The starting design is an antibody Fv that sits against several strands and adjoining loops of a DUF4352 domain-containing protein from Aliidongia, using CDR-H2 and CDR-H3 of VH and CDR-L1 and CDR-L3 of VL. All structures and binding effects described here are inferred by computation, not measured.

The target sequence is: MAPLALILAAGSTIAGCSWFKGDYADAKCPVVAIPDDLAHVSHFQGQGTDFANLAVSARLSDLKGGCTFDKDGVTVDMTVSLVAQAGPAMTDRNADFAYFVAILDPNGAILAKKVFPAPIDFPTGQQRRGSVESITQRIPLADFHKAGNYRVEVGFQLSQEELNYNRGGH

The starting design is: VH: EVQLQQSGPELVRPGASMKISCKASGYTFTDYSTNWVKQSHGKNLEWIGLISDYTAKASYNQKFKGKATLTVDKSSSTAYMELLSLTSEDSAVYYCARNNFEFIDSSVMDYWGQGTTLTVSS VL: QAVVTQESALTTSPGETVTLTCRSSTGAITTGHFLNWVQEKPDHLFTGLIGGTSNRVPGVPARFSGSLIGDKAALTITGAQTEDEAIYFCALLLDALWVFGGGTKLTVL

Predicted complex (target, then binder):
């Protein structure tokens, strides 16, 4: 499944910035996506990964945002929806998730990464919880024409076991 | 007991090439990336680049494109840097450093090799 | 050309609190930046101390803390010890590359 592409509104390149230091008219925002393997996570209780052992699962979706330029670089402002679902094995109604924001060069090498905690509590009787996560990422650049060469990936911070589970067709 | 063990010091002639190894132990090599850093005159640090220890995709400081080539051997948990067309300006101490992507707030160069001294003599 | 600036040298005494700073030529350092603090002890012994604004690498003593002060990043050592005598570097991701400061030599007398 292809990663979700971010489409930026024309207003994010407003002409007011051009009278300070050059022209941003042809600037392109970094590409932002959620990799499919990293768009969901499953936590299990007890022995095994059968559905009966599922304590909680979550997914990231609905990535939105834009970027703005100034003389020193680009700022990418994003929101992403995190939706968690209680599973049949849930005993701890406080679930700890984490997601990341990573900056990738054109070859796909990760230059830098941040991890954000996203704790979710489930009040008694509630099986589904959501959060809208706001992310502001600064990318300092001397040459704004290079901004579009960067990629920004957002995904769950997974253990190797969680990642293997996703890659096993789950 | 994370360790990065680099190859020993080298004395080479101008125009030669040389390869520095960085053997990782105490962690799952393919879960991380390896940075390479040059230290000149015992103080100034310059980032050369990094390589994913899994995908072997590398990113370079433009200053070192054409000078440095980064590779990995996953089966031996070893990262390599090859330096080409050596001159006296390449005389320095070179380090590998693990890039920890699982860290809160920002990825971090948490563990470093002991350094490899390169002397290019005419 | 982006430059990262640090104090060249600072002197403190055991038990004192000392703060090292890190400034970018590209403007204020914020929580949206990627930042490292690294320690170099004698014989080329480098270790990472802090990733981002304030998060200590596991195993780093609690006396090391990171913060933002005005436009700068800061590394504070609360209750400095003689083994903290070292050179401290900050590094920022600027213009698609990690840029190191010149390093601060900390002397503990």
């Amino acid at each position: 499944m292809a990663p979700l592409a971010l489409i930026l509104a024309a207003g994010s390149t407003i002409a007011g910035c051009s009278w300070f230091k050059g022209d941003y008219a042809d600037a392109k925002c970094p590409v932002v996506a959620i990799p499919d393997d990293l768009a969901h996570v499953s936590h299990f209780q007890g022995q095994g990964t059968d559905f009966a052992n599922l304590a909680v699962s979550a997914r990231l979706s609905d990535l939105k945002g834009g970027c703005t330029f100034d003389k020193d670089g680009v700022t990418v402002d994003m929101t992403v929806s995190l939706v968690a679902q209680a599973g049949p094995a849930m005993t701890d109604r406080n679930a700890d998730f984490a997601y990341f924001v990573a900056i990738l060069d054109p070859n796909g090498a990760i230059l830098a990464k941040k991890v954000f905690p996203a704790p979710i509590d489930f009040p008694t009787g509630q099986q589904r919880r959501g959060s809208v996560e706001s992310i502001t990422q600064r990318i300092p650049l001397a040459d704004f024409h290079k901004a579009g060469n960067y990629r920004v990936e957002v995904g769950f911070q997974l253990s190797q076991e969680e990642l293997n589970y996703n890659r096993g067709g789950h | 007991e994370v360790q990065l063990q680099q190859s020993g010091p080298e004395l080479v002639r101008p125009g030669a090439s040389m390869k520095i190894s960085c053997k990782a132990s105490g962690y799952t090599f393919t879960d991380y990336s390896t940075n390479w850093v040059k230290q000149s005159h015992g103080k100034n640090l310059e980032w050369i680049g990094l390589i994913s220890d899994y995908t072997a995709k590398a990113s370079y400081n433009q200053k070192f494109k054409g000078k440095a080539t980064l590779t990995v051997d996953k089966s031996s948990s070893t990262a390599y840097m090859e330096l080409l067309s050596l001159t006296s300006e390449d005389s320095a101490v070179y380090y590998c450093a693990r890039n920890n992507f699982e860290f809160i707030d920002s990825s971090v160069m948490d563990y470093w090799g002991q350094g490899t001294t390169l002397t290019v003599s005419s | 050309q982006a430059v990262v600036t640090q104090e060249s040298a600072l002197t403190t005494s055991p038990g004192e609190t000392v703060t090292l700073t890190c400034r970018s030529s590209t403007g204020a350092i914020t929580t949206g930046h990627f930042l490292n603090w690294v320690q170099e002890k004698p014989d080329h012994l480098f270790t990472g101390l802090i990733g981002g604004t304030s998060n200590r690498v596991p195993g780093v003593p609690a006396r090391f803390s990171g913060s933002l002060i005005g436009d700068k990043a800061a590394l504070t050592i609360t209750g400095a010890q003689t083994e903290d005598e070292a050179i401290y570097f900050c590094a920022l991701l600027l213009d698609a590359l990690w840029v190191f400061g010149g390093g601060t030599k900390l002397t503990v007398l």

Numbering is sequential along each chain rather than by an antibody scheme, and residues without a VH or VL label belong to the target. CDR-H3 meets I110 and K113, while CDR-H2 touches D105 and G108. CDR-L1 covers the strands around K114 and Q137, and CDR-L3 reaches from L111 to P140, A142 and Y150.

The first mutant is VH F101->Y + VH S107->A. The phenylalanine rests against I110 and K113, and the serine hydrogen-bonds to the K113 backbone through both its own backbone and its hydroxyl. Predicted affinity decreases. The tyrosine keeps the packing and adds a hydrogen bond to the I110 backbone, but the alanine only grazes A112 and K113. Elsewhere, VH Y54 gains a hydrogen bond to R167, while VL G32 and VL H33 lose their contacts with R138. The losses seem to outweigh the gains, although this pair alone cannot show which mutation is responsible.

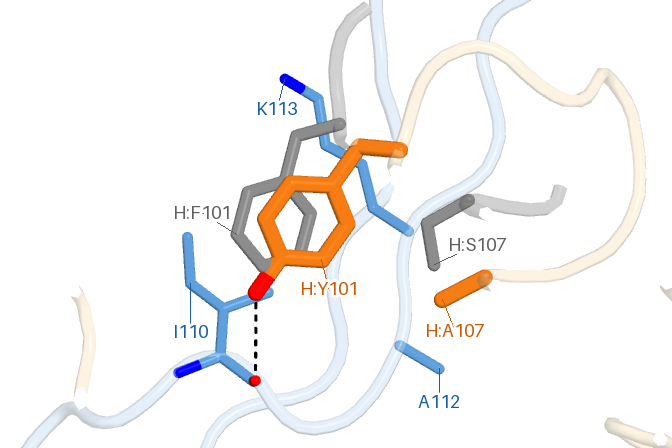
VH F101->Y + VH S107->A beside I110, A112 and K113, with old side chains in gray, new ones in orange and target residues in blue. These views use one predicted model apiece and draw its polar contacts as dashes; the description keeps to bonds found in a majority of the models.

The next mutant carries VH S107->A alone, again replacing the serine bonded to K113. This is expected to reduce affinity relative to the starting design. The alanine only brushes L111, A112 and K113, and the same VL contacts with R138 disappear. The hydroxyl probably helps fasten CDR-H3 to the target strand, which a methyl group cannot do.

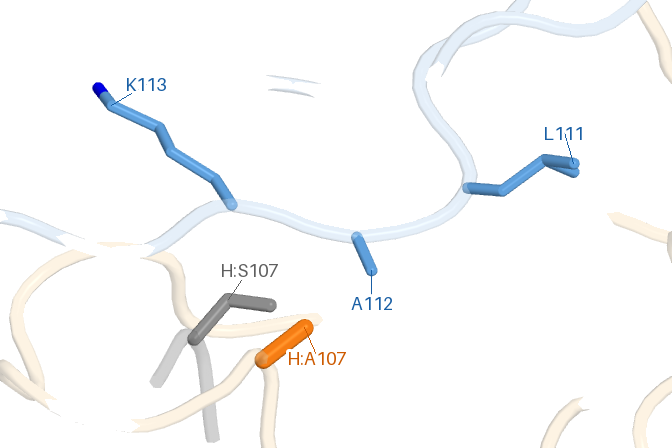
VH S107->A beside L111, A112 and K113.

VL L93->V shortens a CDR-L3 leucine that lies against L111. Predicted affinity decreases sharply. The complex cannot be modelled with confidence, so there are no new contacts to interpret. Valine, shorter and branched closer to the backbone, may be unable to reach L111 or to support the shape of the loop.

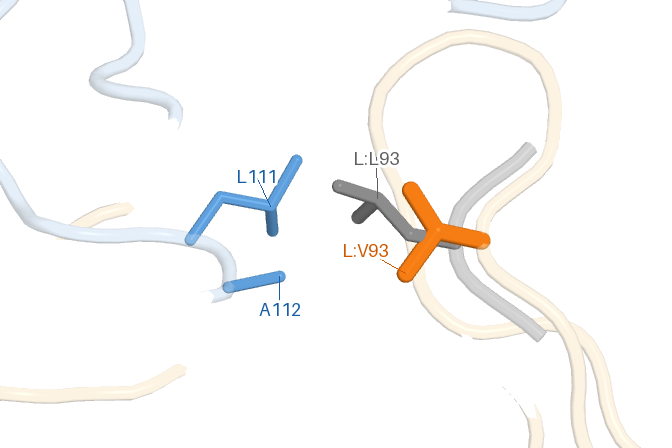
VL L93->V with L111 and A112.

In VH K57->A + VH S107->A, a lysine touching G108 is replaced along with the serine bonded to K113. The pair is expected to reduce affinity. VH A57 contacts A109, and VH A107 this time retains the backbone bond to K113, but the hydroxyl bond and the VL contacts with R138 are missing. The serine mutation could account for the result, leaving the role of the lysine unresolved.

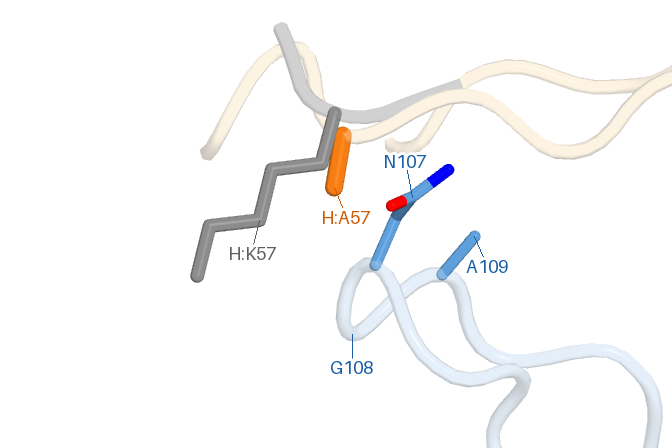
VH K57->A near N107, G108 and A109.

VL F34->L changes an aromatic ring that nestles among I103, A112, K113, K114 and Q137. A large decrease in predicted affinity follows, and no reliable arrangement of the complex emerges. Leucine is still hydrophobic, so the likely deficit is shape: it lacks the broad, flat face with which phenylalanine spans these strands.

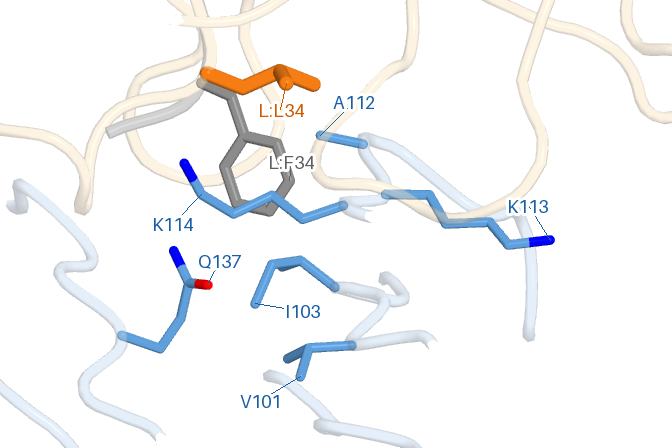
VL F34->L, laid onto the earlier design's pose, among V101, I103, A112, K113, K114 and Q137.

VH S106->P replaces a CDR-H3 serine that has only marginal contact with K113 and K114. Here predicted affinity decreases. The proline settles against K114 and VH Y54 bonds to R167, yet VL G32 and VL H33 again let go of R138. Proline restricts the backbone, and a change in CDR-H3 may alter how the neighbouring VL loop is seated.

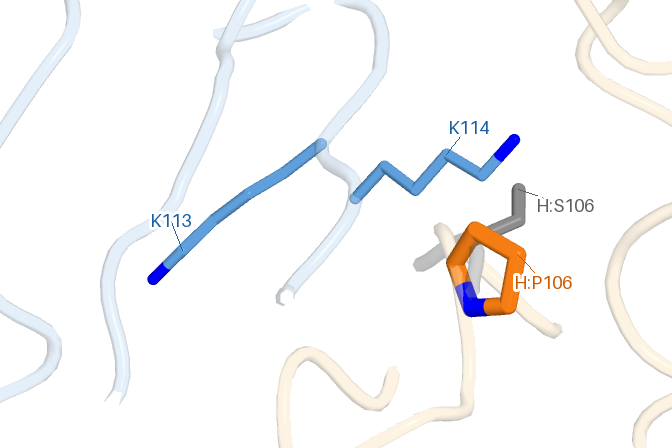
VH S106->P beside K113 and K114.

VH S59->K + VH S106->W replaces two serines, the first hydrogen-bonded to D105 and the second skimming K113 and K114. Together the mutations are expected to reduce affinity greatly, and the placement of the Fv becomes uncertain. Although lysine could in principle pair with D105, either large side chain might crowd the interface, and their effects cannot be separated.

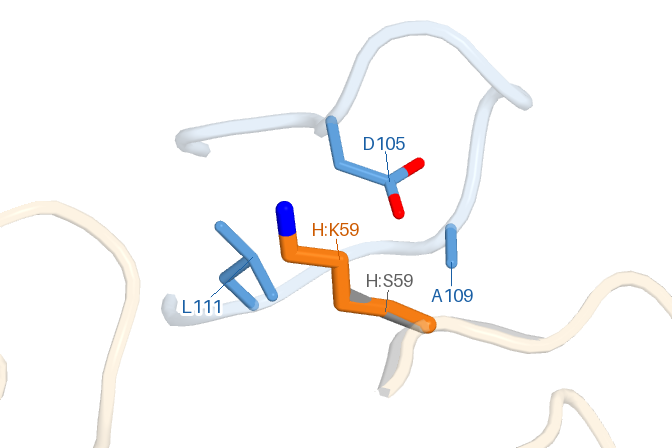
VH S59->K, laid onto the earlier design's pose, near D105, A109 and L111.

VL F34->Y adds a hydroxyl to the ring that contacts I103, A112, K113, K114 and Q137. Predicted affinity increases, and this mutant replaces the starting design as the best design so far. The tyrosine preserves the packing and forms a hydrogen bond to Q137, while the VL G32 backbone gives up its own bond to that residue and VH K57 gains contact with A109. Tyrosine appears to suit a patch that offers nonpolar surface for the ring and a glutamine amide for the hydroxyl.

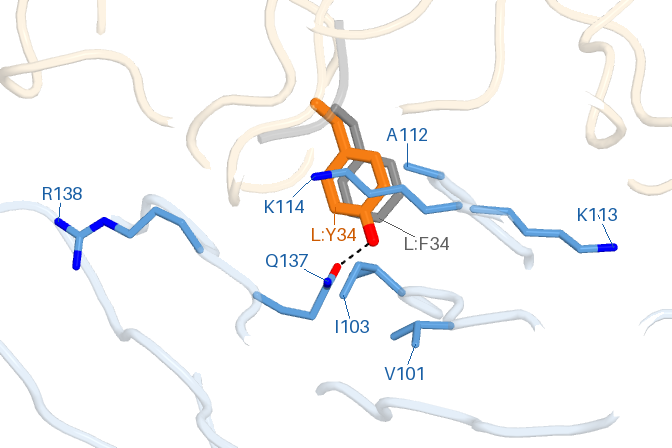
VL F34->Y among V101, I103, A112, K113, K114, Q137 and R138.

On this new background, VL Y34->V exchanges the tyrosine, with its broad packing and its bond to Q137, for a small branched residue. Predicted affinity decreases steeply, and the model yields no trustworthy complex. Taken with the leucine mutant, this suggests that the position needs an aromatic ring and that hydrophobicity alone is insufficient.

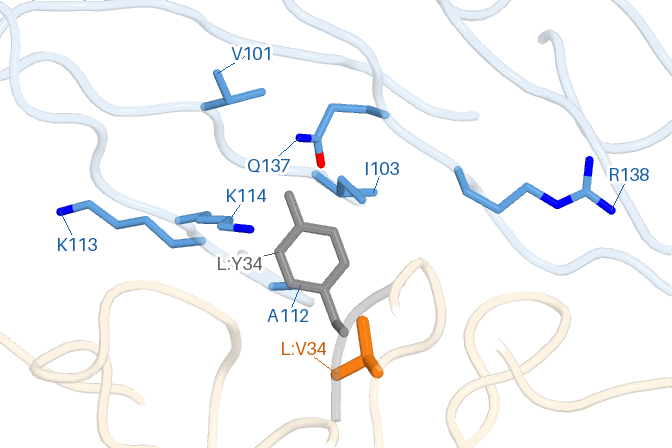
VL Y34->V with V101, I103, A112, K113, K114, Q137 and R138.

VL T26->K + VL D95->F alters two loops. The threonine lies just within reach of D72 and P140. The aspartate makes a backbone bond with P140, touches A142 and hydrogen-bonds through its side chain to the A142 backbone. The combination is expected to reduce affinity. The lysine contacts D72, and the phenylalanine keeps the backbone bond while lying over P140, L141 and A142, but the hydrogen bond to A142 is gone. VH L50 and VH S59 also lose packing against I110 and D105, respectively. The added nonpolar contact may be a poor substitute for the polar bond, though the lysine could also contribute.

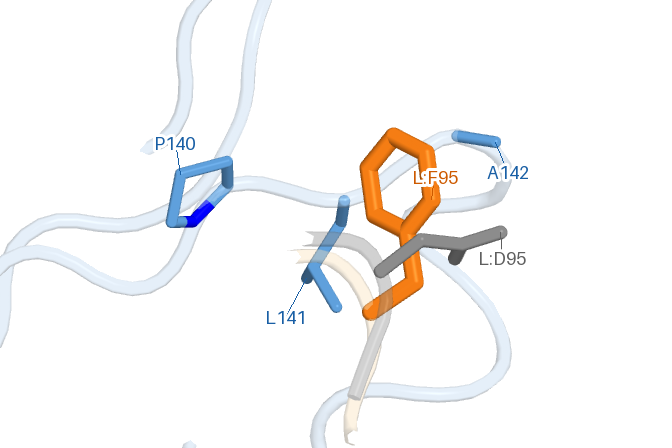
VL D95->F beside P140, L141 and A142.

VL D95->T changes only that aspartate, with its bonds to P140 and A142. The result is a decrease in predicted affinity. Threonine retains the backbone bond to P140 and still touches A142, but makes no hydrogen bond to it. New backbone bonds, from VH D105 to K114 and from VL A96 to P140, apparently do not compensate. Both replacements at this position lose the bond to A142, which suggests that the carboxylate is well placed to accept it.

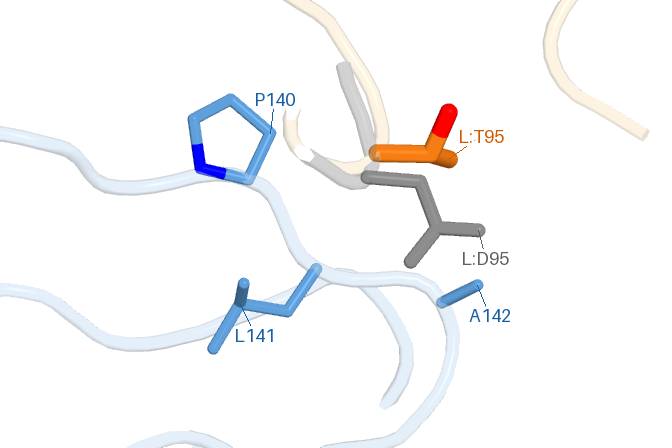
VL D95->T beside P140, L141 and A142.

In VH Y54->E + VL L94->W, the tyrosine being replaced scarcely reaches R167, while the leucine rests on P140. The pair is expected to enhance affinity, and both mutations join VL Y34 in the best design so far. The tryptophan spreads across P140, L141 and A142, whereas the glutamate has no persistent target contact. VH L50 loses contact with I110 and L111, as does VH K57 with A109. The wider packing or an indirect effect of the glutamate might explain the gain, but neither is isolated.

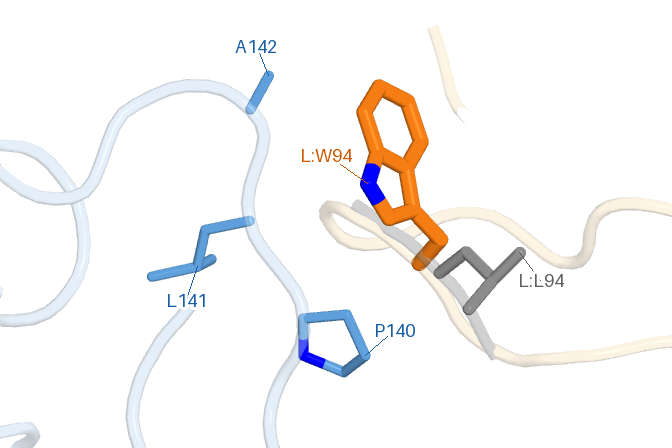
VL L94->W with P140, L141 and A142.

VL W94->A then trims the tryptophan covering P140, L141 and A142 to a methyl group. Predicted affinity increases, and the alanine is carried forward. It still touches P140, and although VL D95 loses its packing against A142, VL T26 now meets P140 and VL W98 meets A112. Bulk therefore seems unnecessary here, and a small residue may let the surrounding loops settle closer. This also cautions against crediting the preceding gain to the tryptophan.

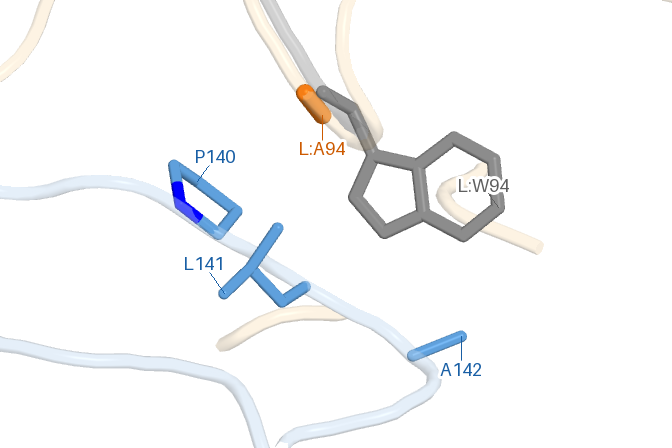
VL W94->A with P140, L141 and A142.

VL T31->R replaces a threonine that bonds to K114 through its backbone. Predicted affinity is essentially unchanged, and the threonine stays. The arginine makes the same backbone bond, so the side chain probably contributes little at this position.

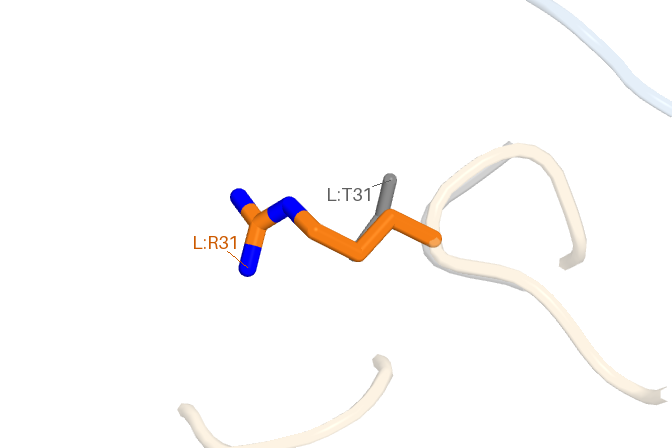
VL T31->R, with no target residue close enough to be drawn.

The best design overall carries VH Y54->E + VL F34->Y + VL L94->A. Its interface is modelled with confidence, and its predicted affinity is far higher than that of the starting design.

Its sequence is: VH: EVQLQQSGPELVRPGASMKISCKASGYTFTDYSTNWVKQSHGKNLEWIGLISDETAKASYNQKFKGKATLTVDKSSSTAYMELLSLTSEDSAVYYCARNNFEFIDSSVMDYWGQGTTLTVSS VL: QAVVTQESALTTSPGETVTLTCRSSTGAITTGHYLNWVQEKPDHLFTGLIGGTSNRVPGVPARFSGSLIGDKAALTITGAQTEDEAIYFCALLADALWVFGGGTKLTVL

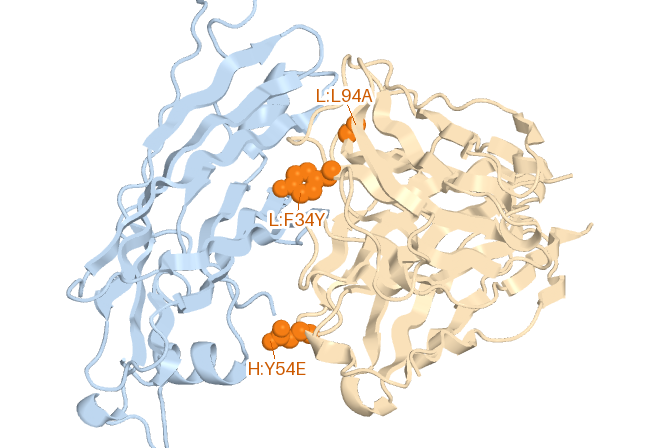
The whole final complex, with the target in pale blue, the binder in pale orange and the side chains that differ from the start as orange spheres.

Against this target, the predictions favor a binder that combines well-fitted packing with hydrogen bonds to the exposed backbone. VL position 34 calls for an aromatic ring over I103 and A112 to K114, preferably a tyrosine that can also bond to Q137. Leucine is preferred to valine at VL 93 against L111, serine to alanine at VH 107 against the K113 backbone, and aspartate to the alternatives tried at VL 95 against the A142 backbone. Alanine suffices at VL 94 beside P140. The final model also retains VH F101 on I110 and K113, VH S59 on D105 and VL W98 on the L111 backbone, although their separate contributions, like that of VH E54, remain untested.

The predictions argue against aliphatic replacements for the ring at VL 34, proline at VH 106, and enlarging VH 59 and VH 106 together. They also favor keeping CDR-L1 seated on R138, since every mutant seen to lose those contacts has lower predicted affinity, even when it gains contacts elsewhere.